# Side-chain substitutions in a minibinder against ribosomal protein bS20

The binder covers a long helical surface of bS20, a protein of the bacterial small ribosomal subunit. One end of this surface is rich in lysine, the middle exposes leucine, methionine and threonine, and the other end mixes lysines with glutamates.

Target sequence: MATHKSAIKRHKQSLKRRLSNQMRRTRIKTLTKELIIAVDAGDRATAEKTLKEAVPVIQKAASAGTIHRNSAGRKVSRLTRKFNSLPSGQ

Starting sequence of the 86-residue binder: PSPEEELADIMLRLLDEADEGGPPRHFRRAGREVRRVLREFGERRLERRFERLYRRYERRVDAESNPERQFLIILEFAEEFVELVY

Modelled complex:
């Protein structure tokens, strides 16, 4: 009987974890998409704002266990390189 | 299926479908589906809290014209919804 209540609680927390992880992955995907669109349009201001928004989101996903730390570093590096593909100096 | 399972399925479908286009339409559909589940299971207090949350985000989604930004607002809604229910 006590094991049954514990199983119900664990299932609910598992659903919460599954949803939270999916939301974090989706947020990273959406910000990445917005960055690419802004870079492709030559919109440096939007691209810079989007990159500054994405980096903390990626780092939080790593600290929350949604993605590994090594993966987070690679994602940040990749997004930064996409931003730097814009013509610099202006 | 339990109400928690039905609600999770609604949210997962929202995330998948809104990503493919038409974020406000999918947000409103998810709102209707959550309301139905909460009423079906007699969760009156939770339903009232949900309606306040939903209306706040509905105003934000309606004020935004950029689909990517609309979807980001919907993700914020989903995060608060998870904290409300789970």
């Amino acid at each position: 009987m006590a094991t049954h209540k514990s199983a119900i609680k664990r299932h609910k927390q598992s659903l919460k974890r599954r949803l939270s992880n999916q939301m974090r992955r989706t947020r990273i995907k959406t910000l990445t998409k917005e960055l690419i669109i802004a870079v492709d349009a030559g919109d440096r201001a939007t691209a810079e704002k989007t990159l500054k928004e994405a980096v903390p989101v990626i780092q939080k996903a790593a600290s929350a266990g949604t993605i590994h730390r090594n993966s987070a570093g690679r994602k940040v590096s990749r997004l930064t390189r996409k931003f730097n593909s814009l013509p610099s100096g202006q | 299926p339990s109400p928690e399972e039905e609600l999770a399925d609604i949210m997962l479908r929202l995330l998948d479908e809104a990503d493919e286009g038409g974020p406000p339409r999918h947000f409103r559909r998810a709102g209707r589906e959550v309301r139905r589940v909460l009423r079906e299971f007699g969760e009156r207090r939770l339903e009232r809290r949900f309606e306040r949350l939903y209306r706040r985000y509905e105003r934000r989604v309606d004020a935004e014209s950029n689909p990517e930004r609309q979807f980001l607002i919907i993700l914020e809604f989903a995060e608060e919804f998870v904290e409300l229910v789970y």

Binder helices 1 and 4 lie against this surface. The structures are computational models, and every change in binding is predicted, not measured. Each round modifies the parent sequence, meaning the best design up to that point. Substitutions always refer to the binder.

## Helix 3 and the central nonpolar patch

Round 1 makes V61->I, which is strongly disfavored by the calculation. V61 sits in helix 3 and has no stable contact with the target, yet the variant cannot be placed reliably on bS20. The extra methyl group may disturb the binder's own packing, but the contacts do not explain the result.

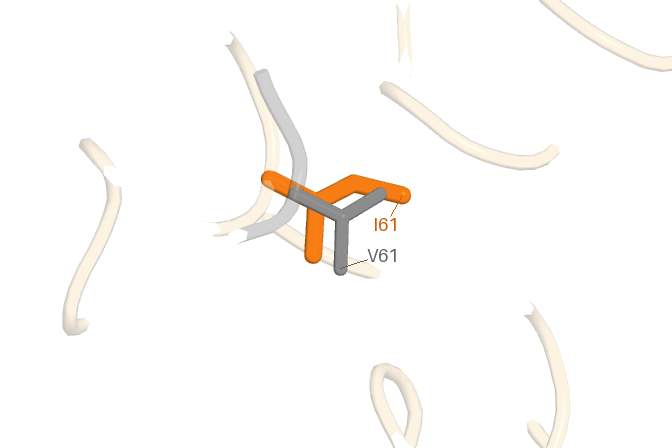
V61->I, with no target residue near enough to draw; close-ups show the old side chain in gray, the new one in orange and target residues in blue. Dashes in these pictures mark polar contacts in a single prediction; some don't hold up in repeat predictions, and the text doesn't count them.

With L12->H + L75->A in round 2, computed binding goes down sharply. In the parent sequence, L12 of helix 1 rests against target L19 and Q22, while L75 of helix 4 meets target M23, T26 and R27. The variant has no dependable bound model. Histidine is more polar than leucine and alanine much smaller, so either could weaken the nonpolar center.

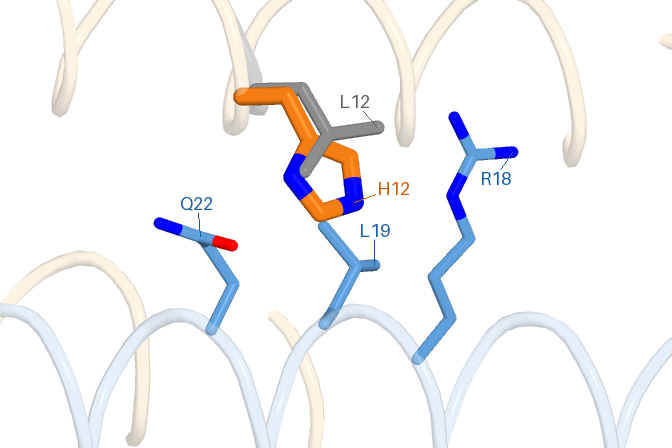
L12->H beside target R18, L19 and Q22, with the variant superimposed on the parent's pose.

Round 3 tests L75->F alone, and it ranks far worse. The leucine's fit against target M23, T26 and R27 gives way to an uncertain binding arrangement. Phenylalanine is also hydrophobic, which suggests that size and shape matter here and that a rigid ring fits poorly.

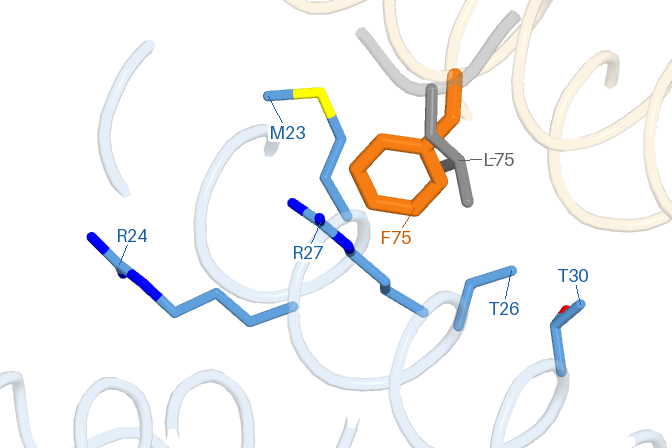
L75->F among target M23, R24, T26, R27 and T30.

## The ends of helix 4

R69->H + E83->N, in round 4, is predicted to impair binding severely. Binder R69 forms salt bridges with target E34 and E53, and at the opposite end of the helix binder E83 pairs with target K16. The variant's position is unresolved. Both replacements are shorter and largely or wholly uncharged, so lost charge pairing is a plausible cause, though their effects cannot be separated.

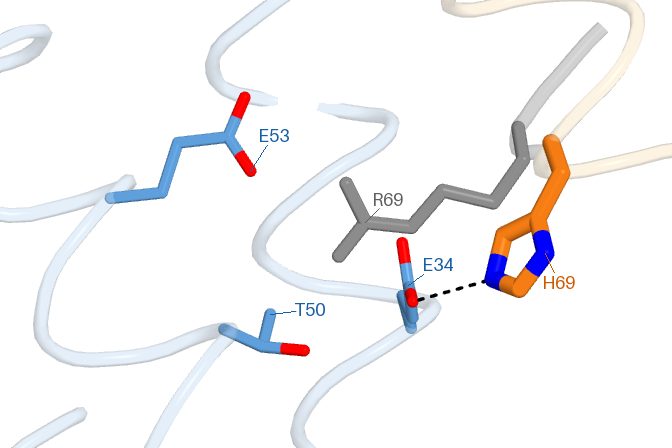
R69->H with target E34, T50 and E53.

In round 5, V82->I ranks worse than the parent sequence. The valine nestles among target K16, L19 and M23, whereas isoleucine yields no trustworthy complex. The two differ by a single methylene group, so space at this site is probably limited. The starting design remains the parent sequence.

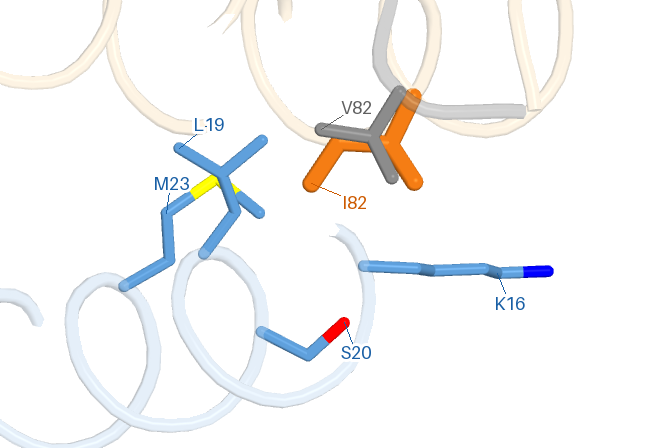
V82->I near target K16, L19, S20 and M23.

## Helix 1 and the neighboring C-terminus

Round 6 introduces L12->F + E47->L, and the modelled interface improves greatly. Binder F12 keeps the leucine's contacts with target L19 and Q22 and also reaches R18, whose long side chain offers a surface for an aromatic ring. Position 47, in helix 3, has no persistent target contact before or after. The broader packing of F12 is a reasonable explanation, but a contribution from L47 cannot be excluded. Both substitutions are carried forward.

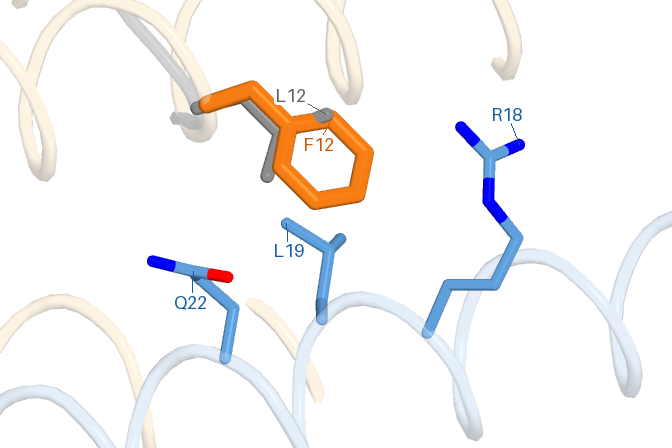
L12->F alongside target R18, L19 and Q22.

Y86->I follows in round 7 and sends computed binding far down. The binder's terminal tyrosine lies across target K12, L15, K16 and L19, while isoleucine only grazes K12, K16 and L19. Binder A78 and V82 also lose contact with target M23. A new salt bridge from binder E4 to target K12 and a hydrogen bond from binder R69 to target T50 do not compensate. The ring appears to cover the leucines and lysine stems in a way that a compact branched side chain cannot.

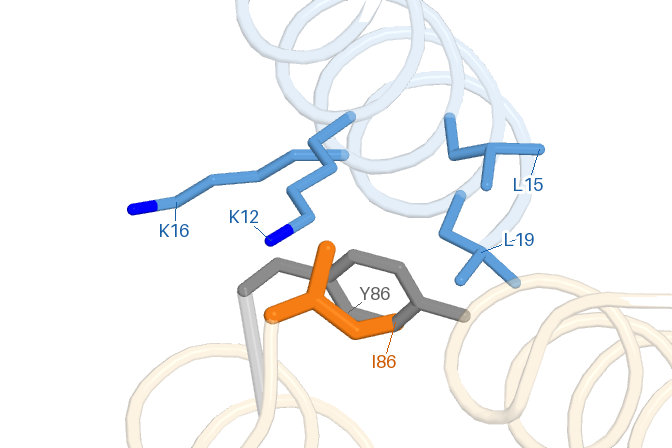
Y86->I facing target K12, L15, K16 and L19.

Round 8 combines F12->L + Y86->F, a pair the calculation strongly disfavors. One substitution removes the ring that reaches target R18, and the other removes the hydroxyl from the tyrosine on target K12, L15, K16 and L19. No reliable complex emerges. Because the reversion at position 12 could account for the loss, this round does not establish that the hydroxyl is needed.

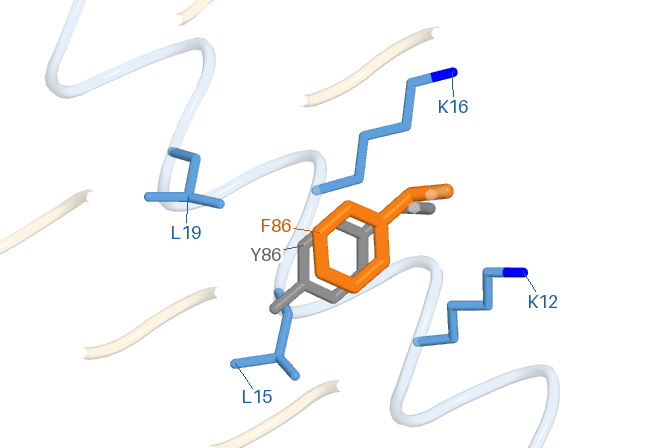
Y86->F with target K12, L15, K16 and L19.

## The contact face of helix 4

The round 9 variant, E79->M, ranks far worse. In the parent sequence, binder E79 touches target M23 and forms a salt bridge with R27. Methionine lies against both residues but cannot pair with the arginine's charge, and binder L75 loses its contact with M23. Nonpolar contact seems a poor exchange for the acidic group at this position.

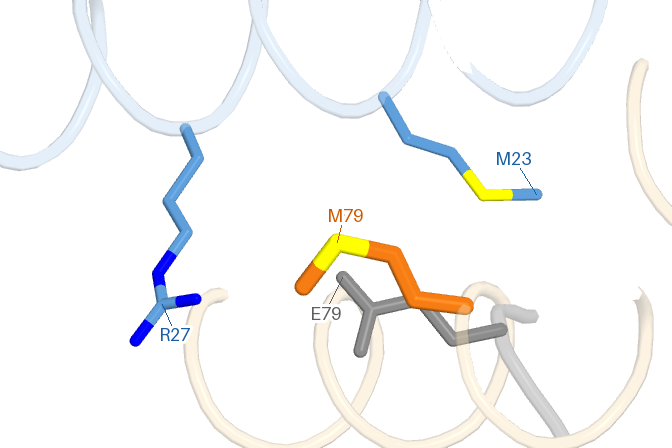
E79->M next to target M23 and R27.

Round 10 makes R69->K, and the modelled interface deteriorates markedly. The arginine bridges target E34 and E53 despite the nearby positive charge of target K49. With lysine, the binder's placement becomes uncertain. Since the charge is retained, the reach and broad hydrogen-bonding group of arginine are probably what suit this site.

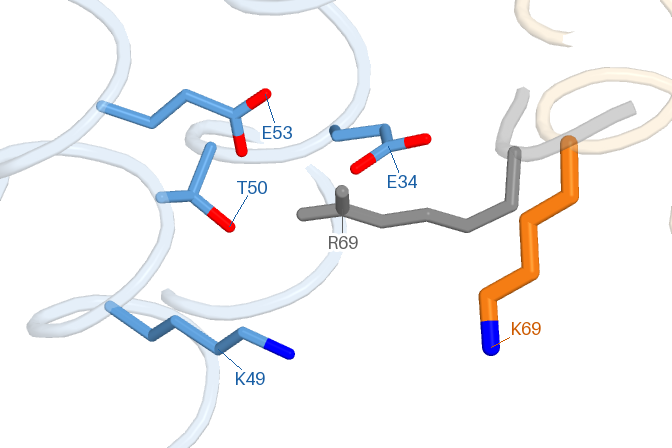
R69->K among target E34, K49, T50 and E53.

A78->P, in round 11, is predicted to impair binding greatly. The alanine sits against target M23, and the proline variant has no well-defined bound position. Proline lacks the backbone amide hydrogen needed within a helix, so it likely distorts helix 4 in the middle of its contact face.

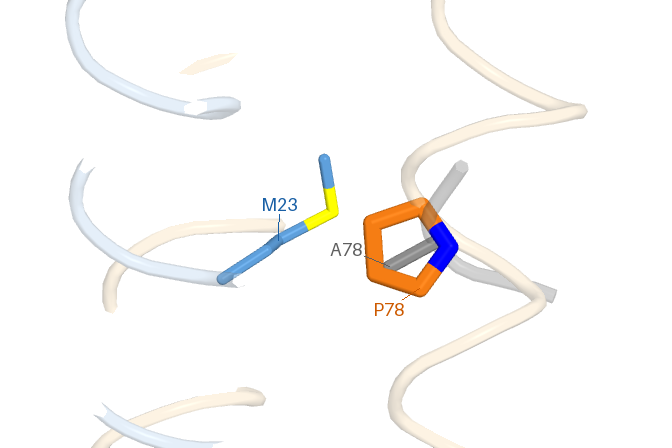
A78->P opposite target M23.

For F71->N + Y86->E in round 12, computed binding drops steeply. Binder F71 normally meets the threonine surface around target T26, and Y86 covers target K12, L15, K16 and L19. With both rings replaced by smaller polar groups, the calculation finds no convincing arrangement. The loss is consistent with a need for a ring at position 86, even beside lysines that might attract glutamate, but neither substitution is isolated.

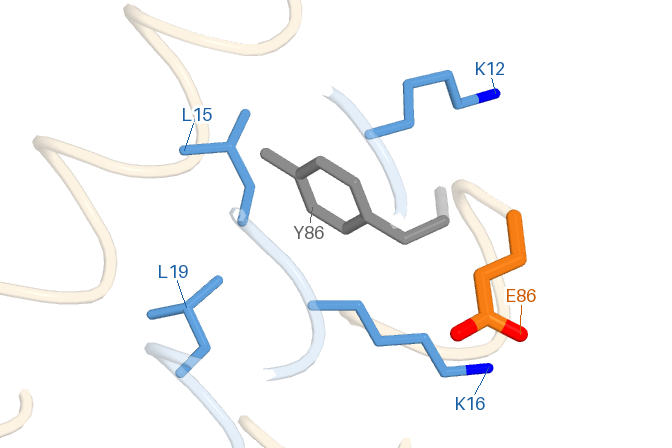
Y86->E near target K12, L15, K16 and L19, with the variant overlaid on the parent's pose.

## Helix 3 and the start of helix 4

Round 13 tests E51->D, which is favored by the calculation. Neither residue makes a lasting target contact from this position in helix 3. The substitution shortens the side chain while keeping its charge, and the contacts offer no explanation for the gain. D51 joins the parent sequence.

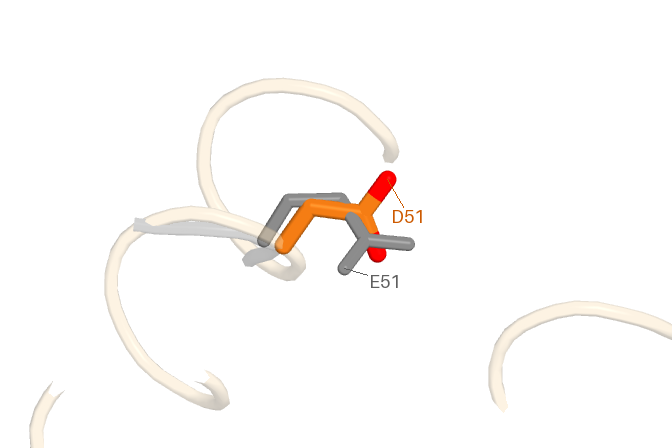
E51->D, with no target residue close enough to appear.

In round 14, E68->I is predicted to improve binding. The glutamate lies against target T30, K33 and E34 and forms a salt bridge with K33. Isoleucine gives up that bridge and the T30 contact but stays against K33 and E34. It may benefit from covering their aliphatic portions while removing a negative charge beside target E34. I68 is carried forward.

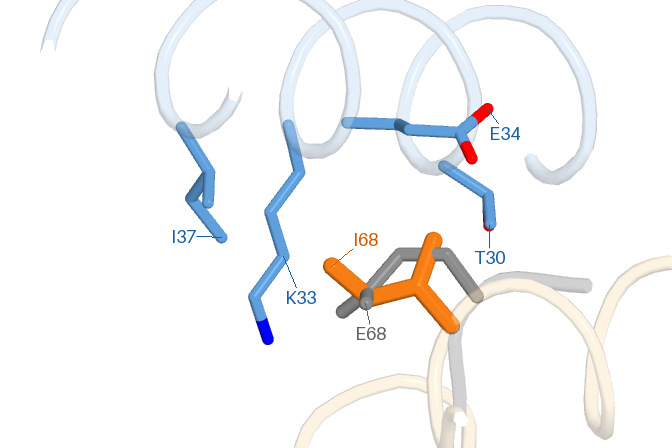
E68->I with target T30, K33, E34 and I37.

## The threonine surface and its flanks

L15->R, in round 15, leaves computed binding about level. Binder L15, in helix 1, contacts target Q22 and M23, whereas arginine hydrogen-bonds to Q22 and extends along M23 and T26. Among other shifts, binder E79 gains a salt bridge with target R24, and binder D19 loses its bridge with target K29. Gains and losses appear to cancel, and the parent sequence keeps leucine.

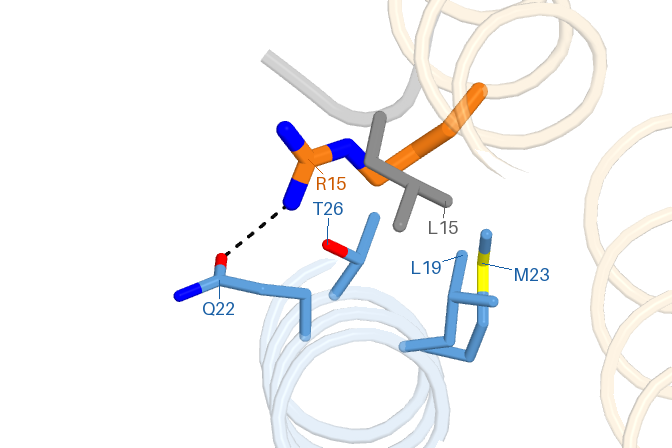
L15->R beside target L19, Q22, M23 and T26.

Round 16 makes F71->H and ranks about the same as the parent sequence. The phenylalanine rests on target T26, while histidine only brushes T30. Binder D19 trades its salt bridge with target K29 for hydrogen bonding and packing with T26 and a backbone hydrogen bond with K33, and binder A78 loses contact with target M23. The new D19 contacts may offset what is lost. F71 is retained.

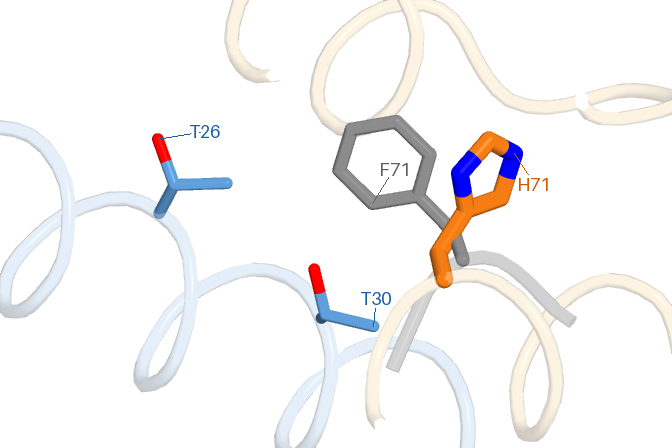
F71->H near target T26 and T30.

With I68->V + V82->F in round 17, the modelled interface deteriorates severely. Valine shortens the side chain lying on target K33 and E34, and phenylalanine adds bulk at the site bounded by target K16, L19 and M23. The variant cannot be positioned with confidence. Crowding at position 82 would agree with round 5, although the change at position 68 may contribute.

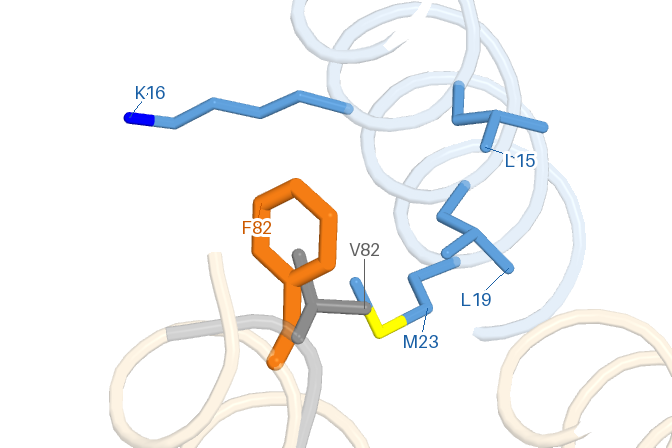
V82->F among target L15, K16, L19 and M23.

## The whole interface

The best design is the one from round 14, which carries L12->F + E47->L + E51->D + E68->I. It ranks far better than the starting design, and its interface is predicted with confidence.

Final sequence: PSPEEELADIMFRLLDEADEGGPPRHFRRAGREVRRVLREFGERRLLRRFDRLYRRYERRVDAESNPIRQFLIILEFAEEFVELVY

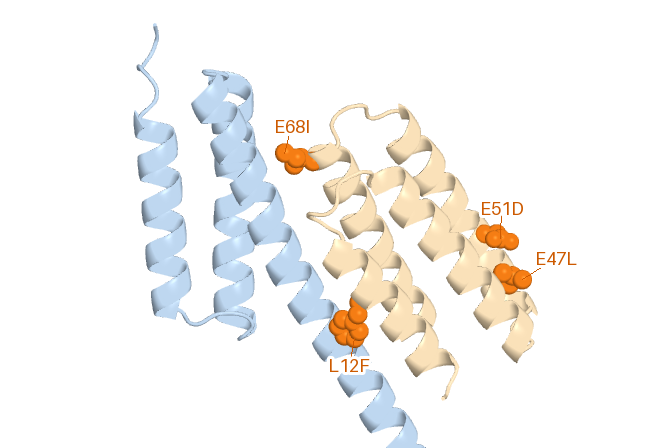
The final complex, with the target in pale blue, the binder in pale orange and side chains that differ from the start as orange spheres.

The predictions favor a binder that covers the target's nonpolar stripe with closely matched side chains. Aromatic rings suit binder position 86, over target K12, L15, K16 and L19, and probably position 12, over target R18, L19 and Q22. Along helix 4, leucine at 75, alanine at 78 and valine at 82 are preferred to the alternatives tried. Around this core, the calculation favors arginine at 69 against target E34 and E53, glutamate at 79 near target R27, and isoleucine over glutamate at 68. Glutamate at 83 pairs with target K16, although its contribution is not tested alone.

Binder positions 15 and 71 tolerate arginine and histidine, respectively, without predicted gain, while L47 and D51 have no evident role in target contact. The predictions argue against added bulk at 75 or 82, proline within helix 4, loss of the ring at 86, a nonpolar residue at 79 and lysine at 69. Even a conservative substitution away from the interface, as at position 61, can greatly reduce computed binding.